# Mutating an antibody Fv against ferrous iron transport protein A

The target is bacterial ferrous iron transport protein A: MEKTLEAFEIGESGRVKSVAGEGKIKRRLFDMGITPGAEILMRKRAPLGDPIEVTVRGYELTLRKTEAACVLMTEVKK

The starting Fv, with heavy (HC) and light (LC) chains each numbered sequentially: VH: QVQLVQSGAEVKKPGASVKVSCKAFGYTFTKYYIHWVRQAPGQGLEWVGWINPNGSKTNYAQKFQGRVTMTRDTSISTAYMELSRLRSDDTAVYYCAREGDVFQALAIWGQGTMVTVSS VL: DIQMTQSPSSVSASVGDRVTIACRASESIFHFLNWYQQRPGKAPQLLIYAASSLQSGVPSRFSGSGSGTDFTLTINSLQPEDFATYYCQQYLGRQQTFGGGTKLEIK

The two are predicted to dock like this:
């Protein structure tokens, strides 16, 4: 099952398949450890649904939904 | 043939430091996290920490914070772990390990380096 | 820190037996669990990643299951090469931790 990180429900986890786009957004995501093969756990979302908080490589990161929409996830589990 | 080859055994006195090397072969060194894991004689595995692909970030187990330094030299495809202020209970085999191609588990392991700390 | 408790600490079994090894986390780690095999005098080898995914080259007699706090490694129809020590590892937390190990010995 594949979907973007933006579409994750709280408590879902999955593996980064690819990061879409180019330039600064992709570079920033890679610098945060969001690279192919990384596992991400959806933790929280703000009351209006944006931003979201995820766990990546043991660190909690805050992502805007526009950033999360660039991250294609596979092997999604709850 | 993806391979991690570690430096040879070390004998140290309490209070000294040790620096273990881990040379990578057969893959793009700068694409993968490297972890260090140790195992005292007759004991289980203990995670020491990781260093990220370009070496800009490290994450150490709390018990080693302040005594361990992990670095990497991309020009020679080599990762290092330095442990300072050694004590007898640091006697262990120290392994380097690389994450898998598309997952975080430790898929490739070095042969291990025995570090003996004795007075 | 997230503590990992393995049970049993050792088990004796015969070739052809089915063996299960348990690993329990002190808090939910979702699916963030790996299993390793270590033969005497050798470096560990990855068996299972993400709780249930079989590493390439690992025989299908190995399987992993569980999520949350309770996890199981199952070996169906033991072979002579399976007599080793098995470790679970959680990687959800900032501080990664291994279980204490389960030594599988020939009966």
């Amino acid at each position: 099952m594949e979907k973007t990180l933006e579409a994750f429900e709280i408590g879902e986890s999955g593996r980064v398949k690819s990061v879409a786009g180019e330039g600064k957004i992709k570079r920033r995501l890679f610098d945060m450890g969001i690279t192919p093969g990384a596992e991400i756990l959806m933790r929280k979302r703000a009351p209006l649904g944006d931003p979201i908080e995820v766990t990546v490589r043991g660190y909690e990161l805050t992502l805007r939904k526009t950033e999360a929409a660039c991250v294609l996830m596979t092997e999604v589990k709850k | 043939q993806v391979q991690l080859v570690q430096s040879g055994a070390e004998v140290k006195k309490p209070g000294a430091s040790v620096k273990v090397s881990c040379k990578a072969f057969g893959y793009t060194f700068t694409k993968y996290y490297i972890h260090w894991v140790r195992q005292a004689p007759g004991q289980g595995l203990e995670w020491v920490g990781w260093i990220n692909p370009n070496g800009s970030k490290t994450n150490y187990a709390q018990k080693f914070q302040g005594r361990v330094t992990m670095t990497r030299d991309t020009s020679i495809s080599t990762a290092y772990m330095e442990l300072s202020r050694l004590r007898s209970d640091d006697t262990a085999v120290y392994y380097c390990a690389r994450e898998g191609d598309v997952f975080q588990a430790l898929a490739i392991w070095g042969q291990g380096t025995m570090v003996t700390v004795s007075s | 820190d997230i503590q990992m408790t393995q049970s049993p600490s050792s088990v004796s079994a015969s070739v052809g037996d089915r063996v299960t090894i348990a690993c329990r986390a002190s808090e939910s780690i979702f699916h963030f669990l790996n299993w390793y095999q270590q033969r005497p005098g050798k470096a560990p080898q990855l068996l299972i990643y993400a709780a249930s995914s079989l590493q390439s080259g690992v025989p299908s007699r190995f399987s992993g299951s569980g999520s949350g706090t309770d996890f199981t490694l199952t070996i169906n129809s033991l072979q002579p090469e399976d007599f080793a020590t098995y470790y679970c590892q959680q990687y959800l937390g900032r501080q990664q931790t291994f279980g204490g190990g389960t030594k599988l010995e020939i009966k």

Every structure here, and every gain, loss or lack of change, is computed rather than measured.

## Contacts with target Tyr59 and Lys77

Trial 1 mutates HC Trp50 to Arg and LC Ser52 to Glu. The tryptophan, in CDR-H2, rests against target Tyr59, while the serine, in CDR-L2, grazes target Lys77. The variant scores far below the starting design. It cannot be placed reliably on the target, so its contacts are unknown. Losing the aromatic contact may matter, but either mutation could be responsible.

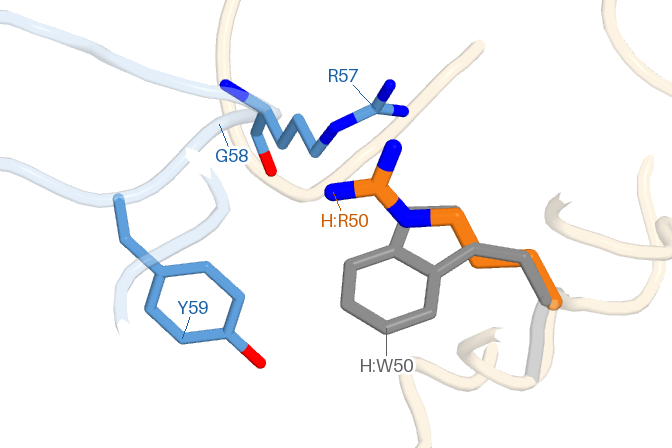
HC Trp50 to Arg, overlaid on the earlier pose, with the old side chain gray, the new one orange, and target Arg57, Gly58 and Tyr59 blue. In every panel, a dashed line is a polar contact in that particular model; the text follows the consensus of the predictions, so the two can differ.

Trial 2 changes only LC His31 to Lys, in CDR-L1, where the histidine lies against target Lys77 and Lys78. Binding is predicted to weaken. The new lysine keeps only the contact with target Lys77, and its positive charge is probably unwelcome beside those lysines.

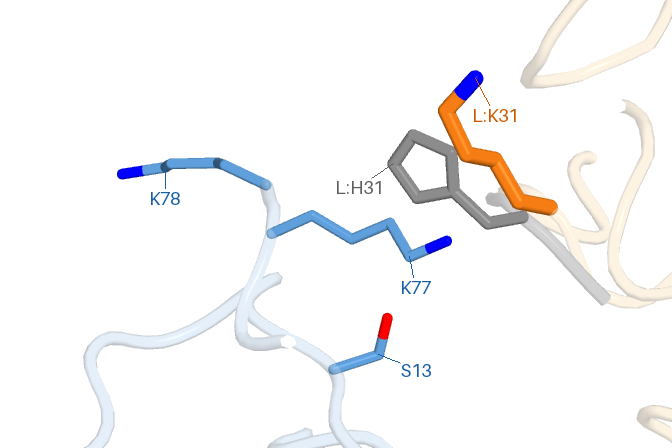
LC His31 to Lys, with target Ser13, Lys77 and Lys78.

Trial 3 combines HC Trp50 to Tyr with LC His31 to Asn, replacing the rings that meet target Tyr59 and the same target lysines. This pair scores far below the start. No dependable binding geometry emerges, so although both mutations look mild, their effects cannot be traced to particular contacts.

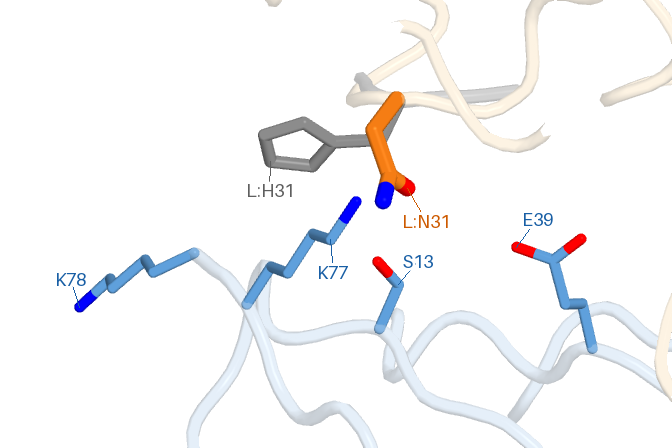
LC His31 to Asn, overlaid on the earlier pose, with target Ser13, Glu39, Lys77 and Lys78.

Trial 4 mutates HC Phe103 to Ser and LC Ser53 to Asp. The phenylalanine, in CDR-H3, only brushes target Arg15 and Gly37, and the CDR-L2 serine has no lasting partner. The pair is predicted to stabilize the complex, and both mutations enter the running best.

HC Ser103 remains marginal, while LC Asp53 forms a salt bridge with target Lys77. That bridge may outweigh both the nearby negative charge of target Glu75 and a lost contact between LC Leu92 and target Leu41, though neither mutation is tested alone.

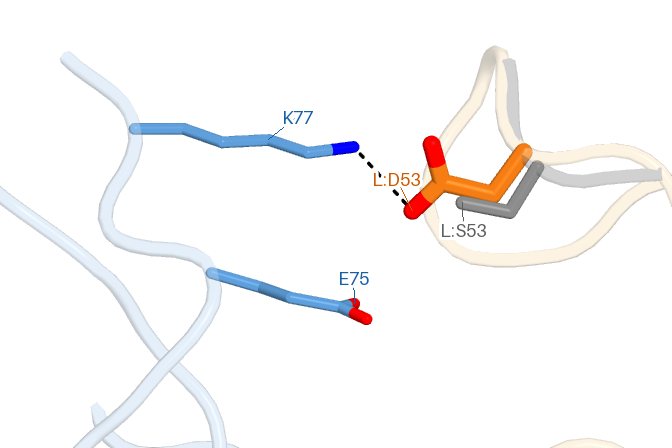
LC Ser53 to Asp, with target Glu75 and Lys77.

## The CDR3 loops and their neighbors

Trial 5 makes two CDR-L3 mutations, LC Tyr91 to Arg and LC Arg94 to Asn. The tyrosine lies against target Glu39 and hydrogen-bonds to it, and the original arginine does likewise with target Tyr59. The result scores far below the running best and has no trustworthy placement. An arginine near a glutamate looks attractive on paper, but any attraction apparently fails to make up for what the pair removes.

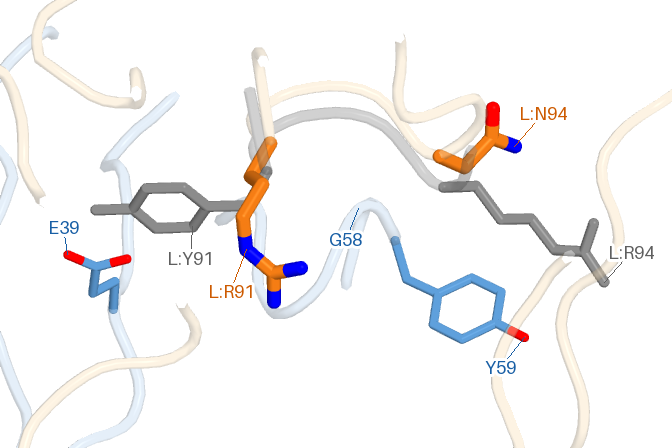
LC Arg94 to Asn and LC Tyr91 to Arg, with target Glu39, Gly58 and Tyr59.

Trial 6 pairs HC Tyr33 to Pro with LC Tyr91 to Lys. The HC tyrosine, in CDR-H1, presses against target Arg57 and hydrogen-bonds to it, as the LC tyrosine does with target Glu39. Predicted binding weakens sharply, and the Fv's position becomes uncertain. Removing both phenol rings is a plausible cause, and proline could also distort the backbone.

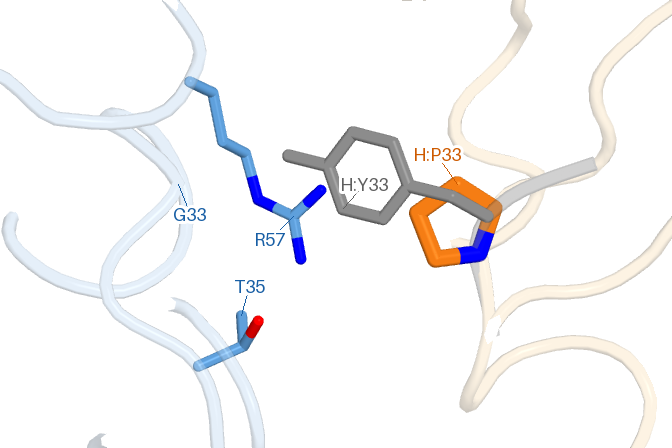
HC Tyr33 to Pro, overlaid on the earlier pose, with target Gly33, Thr35 and Arg57.

Trial 7 mutates HC Ser103 to Asp and LC Phe32 to Ile. The serine skims target Arg15 and Gly37, while the CDR-L1 phenylalanine covers target Ser13, Glu39 and Leu41. Together they are predicted to destabilize the complex greatly. The isoleucine reaches only target Glu39, and the aspartate gains no salt bridge with target Arg15. The cost could come from poorer packing, an unpaired charge near the interface, or both.

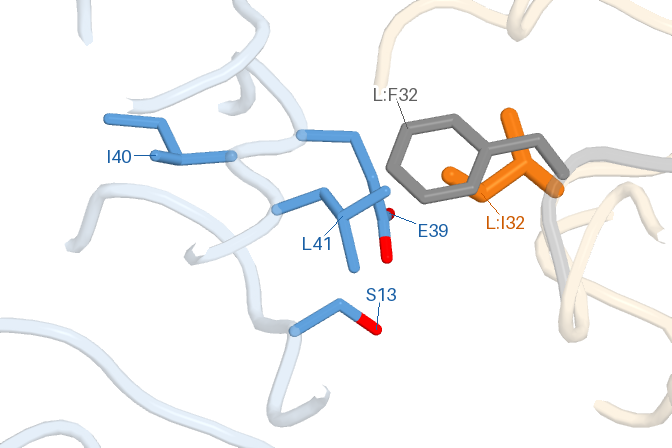
LC Phe32 to Ile, with target Ser13, Glu39, Ile40 and Leu41.

Trial 8 changes HC Asp101 to Thr and HC Gln104 to Arg, both in CDR-H3. The aspartate just reaches target Gly37. The glutamine fits against target Ala38 and Arg57 and hydrogen-bonds to the backbone of target Glu39. The variant scores far below the running best.

The threonine has no consistent contact, and the arginine loses the backbone bond while placing a positive charge beside target Arg57. Elsewhere, LC Phe30 gains contact with target Gly11, and HC Lys57 loses a hydrogen bond to the backbone of target Asp31. Repulsion between the arginines and the lost bonds probably contribute.

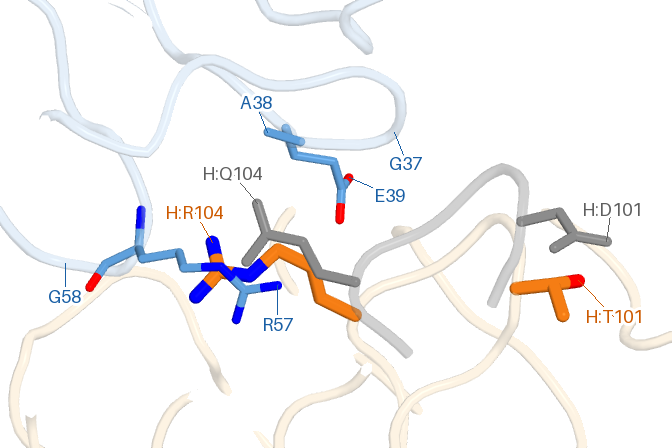
HC Gln104 to Arg and HC Asp101 to Thr, with target Gly37, Ala38, Glu39, Arg57 and Gly58.

## CDR-L1 beside target Glu39 and Leu41

Trial 9 mutates LC Phe30 to Tyr and LC Gln95 to Asp. The phenylalanine leans on target Leu41, and the CDR-L3 glutamine has no regular contact. This design scores above the running best and replaces it. The tyrosine preserves the contact with target Leu41, a natural partner for an aromatic ring, and the aspartate finds no partner. These unchanged contacts do not explain the gain.

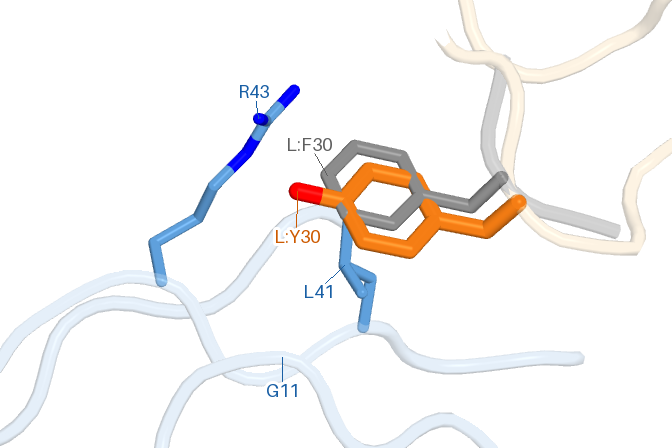
LC Phe30 to Tyr, with target Gly11, Leu41 and Arg43.

Trial 10 changes LC Phe32 to Leu alone, replacing the ring that spans target Ser13, Glu39 and Leu41. The mutation is predicted to strengthen binding and is carried forward.

Leucine touches only target Glu39, but hydrogen bonds appear between HC Asn54 and target Asp31, and between LC His31 and target Glu39. Meanwhile, HC Trp50 leaves target Tyr59, LC His31 leaves target Lys77, and HC Val102 loses its backbone bond to target Arg15. The smaller side chain may let the interface settle differently. Reduced packing alone now looks a poor explanation for trial 7, where isoleucine's branching or the accompanying aspartate may matter more.

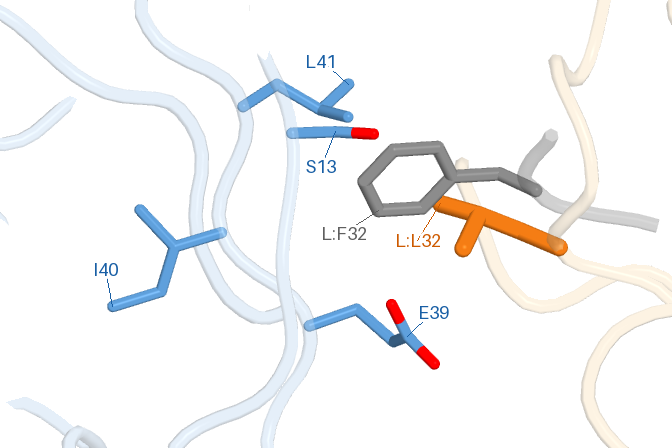
LC Phe32 to Leu, with target Ser13, Glu39, Ile40 and Leu41.

Trial 11 combines HC Asp101 to Thr with LC Leu32 to Ser. The aspartate now grazes target Pro36, and the leucine sits against target Glu39. The combination scores below the running best.

The threonine stays peripheral, and the serine hydrogen-bonds to target Glu39. The hydrogen bonds gained in trial 10 disappear, while earlier contacts return: HC Val102 with target Arg15, and LC His31 and Ala50 with target Lys77. This partial reversal suggests that leucine's nonpolar bulk helps maintain the newer arrangement.

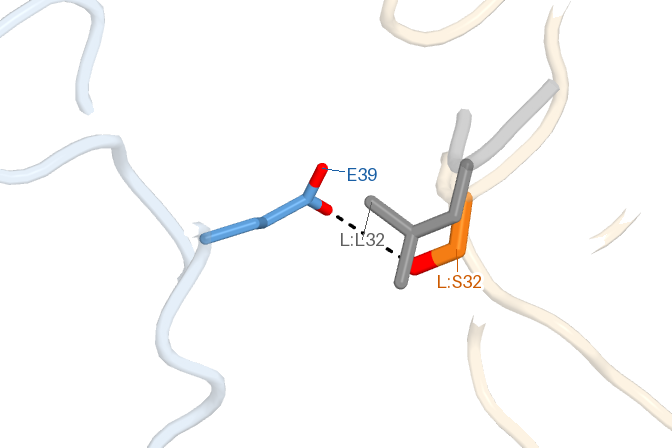
LC Leu32 to Ser, with target Glu39.

## The HC loops facing target Asp31, Pro36 and Arg57

Trial 12 mutates HC Tyr33 to Gln and HC Asp101 to Val. The tyrosine supplies packing and a hydrogen bond to target Arg57, whereas the aspartate hardly meets target Pro36. A large destabilization of the complex is predicted, with no reliable bound arrangement. Glutamine can form hydrogen bonds but lacks the broad, flat ring that may be needed here.

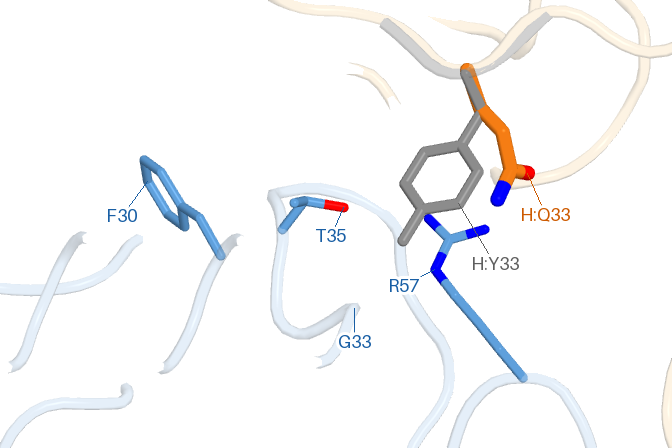
HC Tyr33 to Gln, overlaid on the earlier pose, with target Phe30, Gly33, Thr35 and Arg57.

Trial 13 changes HC Asp101 to His and LC Ala50 to Gly. Both original residues make only glancing contacts, the aspartate with target Pro36 and the CDR-L2 alanine with target Arg15 and Glu39. The pair is predicted to weaken binding. The replacements are similarly peripheral. LC Tyr91 regains a hydrogen bond to target Glu39, but HC Asn54 loses its bond to target Asp31, so the cause may be indirect.

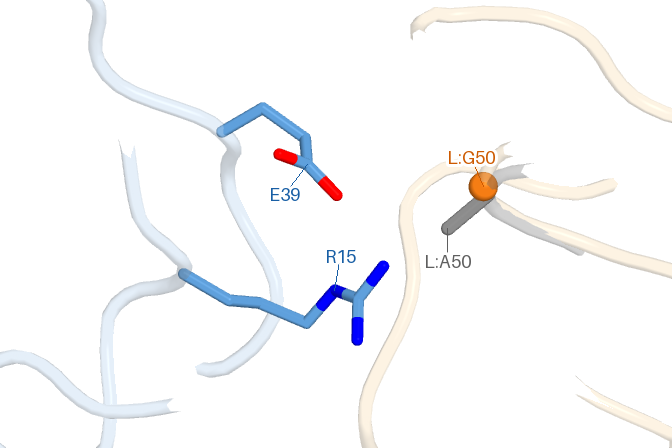
LC Ala50 to Gly, with target Arg15 and Glu39.

Trial 14 mutates only HC Asn52 to Arg, at a CDR-H2 position in light contact with target Asp31. It scores far below the running best, and no clear binding mode is found. Despite the nearby negative charge, there may be too little room for so long a side chain.

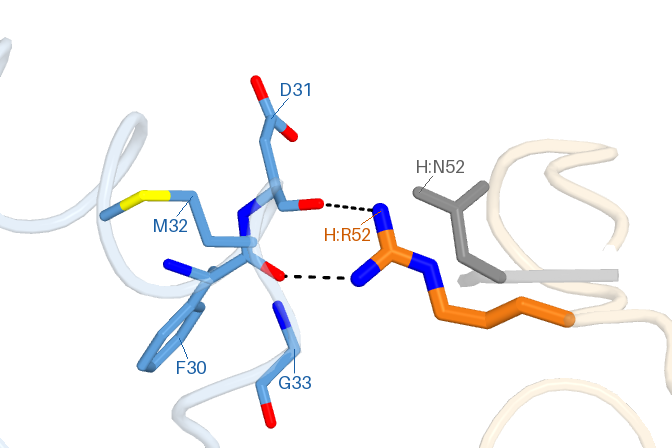
HC Asn52 to Arg, with target Phe30, Asp31, Met32 and Gly33.

Trial 15 pairs HC Tyr33 to Glu with LC Gly93 to Gln. The tyrosine holds target Arg57, and the CDR-L3 glycine just meets target Gly58. Binding is predicted to weaken greatly. The modelled complex is too uncertain to interpret, but a carboxylate may be a poor substitute for the ring, and replacing glycine could strain its loop.

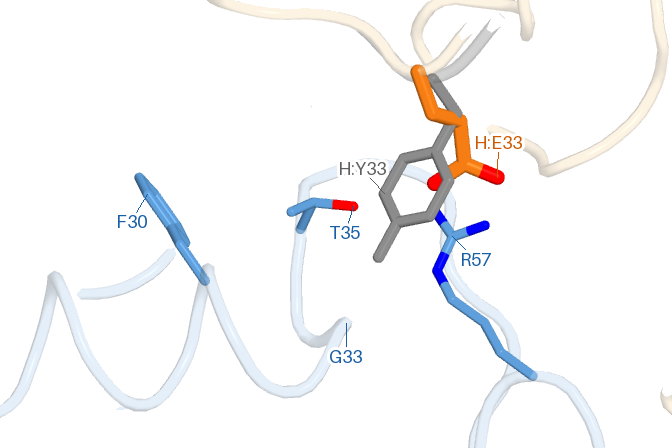
HC Tyr33 to Glu, overlaid on the earlier pose, with target Phe30, Gly33, Thr35 and Arg57.

Trial 16 mutates HC Tyr33 to Asp and HC Asp101 to Leu, again replacing a partner of target Arg57 and a loose neighbor of target Pro36. The design scores far below the running best. The Fv adopts a different pose, with HC Asp33 salt-bridged to target Lys24 and the leucine lacking a lasting contact. This fits the idea that the tyrosine helps set the Fv's orientation.

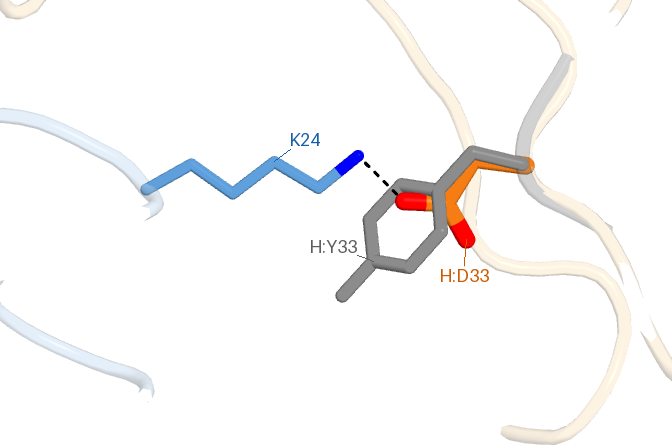
HC Tyr33 to Asp, with the old binder overlaid on the new pose, beside target Lys24.

Trial 17 changes HC Gln104 to His and LC His31 to Gln. The original glutamine contacts target Ala38 and Arg57 and bonds to the backbone of target Glu39, a residue the original histidine also hydrogen-bonds to. The pair is predicted to destabilize the complex substantially.

Yet HC His104 keeps the backbone bond and adds a bond to target Arg57, while LC Gln31 bonds to target Ser13 and the backbones of target Gly11 and Lys77. HC Trp50 and LC Tyr30 also gain packing. Against that, HC Asn54 loses target Asp31, and LC positions 31 and 32 lose target Glu39. Those losses may matter, but the contacts do not readily explain so large a drop.

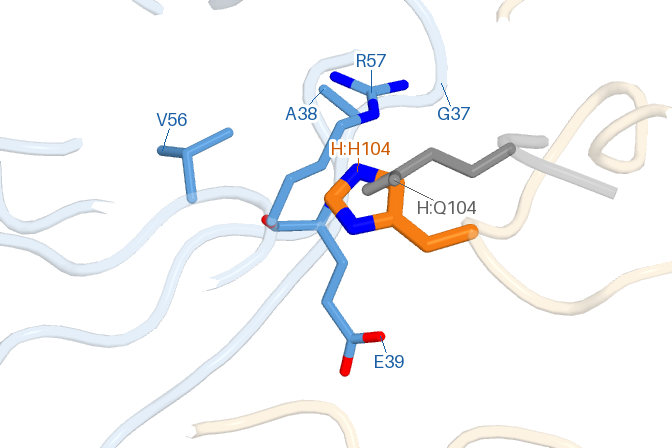
HC Gln104 to His, with target Gly37, Ala38, Glu39, Val56 and Arg57.

Trial 18 mutates HC Glu99 to Asp, shortening the CDR-H3 side chain that forms a salt bridge with target Arg57. This alone is predicted to weaken binding severely, leaving no dependable pose. Since the charge is unchanged, glutamate's extra reach is probably what the bridge requires.

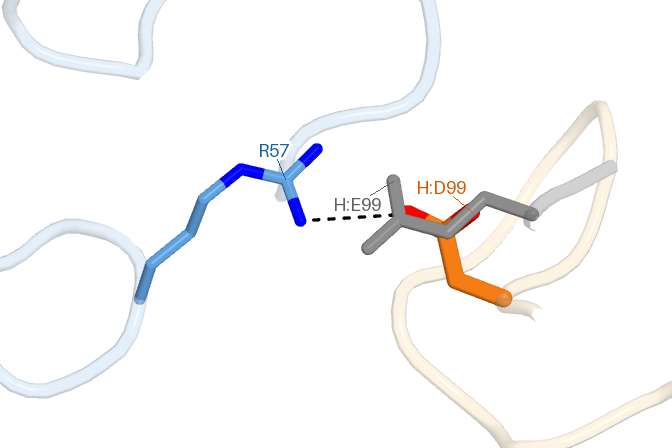
HC Glu99 to Asp, with target Arg57.

## The interface as a whole

The overall best design comes from trial 10 and scores far above the start, with a confidently predicted interface. It carries HC Phe103 to Ser, LC Phe30 to Tyr, LC Phe32 to Leu, LC Ser53 to Asp and LC Gln95 to Asp.

Its sequence is: VH: QVQLVQSGAEVKKPGASVKVSCKAFGYTFTKYYIHWVRQAPGQGLEWVGWINPNGSKTNYAQKFQGRVTMTRDTSISTAYMELSRLRSDDTAVYYCAREGDVSQALAIWGQGTMVTVSS VL: DIQMTQSPSSVSASVGDRVTIACRASESIYHLLNWYQQRPGKAPQLLIYAASDLQSGVPSRFSGSGSGTDFTLTINSLQPEDFATYYCQQYLGRDQTFGGGTKLEIK

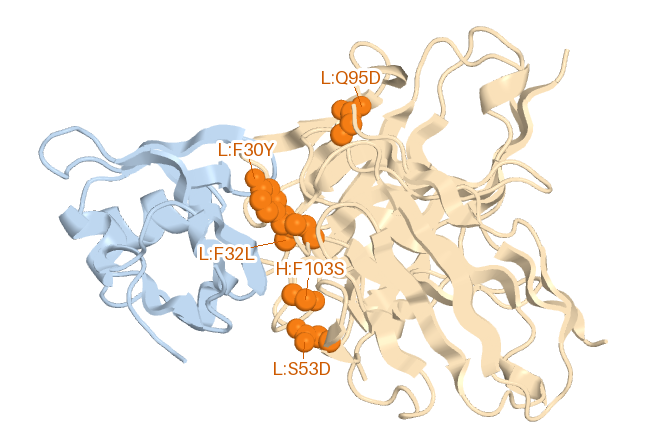
The final complex, with the target pale blue, the binder pale orange, and side chains that differ from the start as orange spheres.

The predictions favor a binder that surrounds target Arg57 with a hydrogen-bonding aromatic at HC Tyr33, a long acidic side chain at HC Glu99 and a neutral amide at HC Gln104, which also bonds to the target backbone. Of these, only the glutamate is tested in isolation. Near target Asp31, they favor compact polar residues, with HC Asn52 retained and HC Asn54 supplying a hydrogen bond.

On the LC side, the favored design meets target Glu39 with a hydrogen bond from LC His31 and packing from LC Leu32 and Tyr91. LC Tyr30 covers target Leu41 and, in the final model, hydrogen-bonds to target Arg43. An acid at LC position 53 appears to suit the target's basic edge, where its final salt bridge is with target Arg15 rather than Lys77.

The predictions argue against adding positive charge beside target Arg57 or Lys77, removing the HC Tyr33 ring, shortening HC Glu99 or putting arginine at HC position 52. They also caution against judging a mutation by its new contacts alone, since those can come at the expense of the existing fit.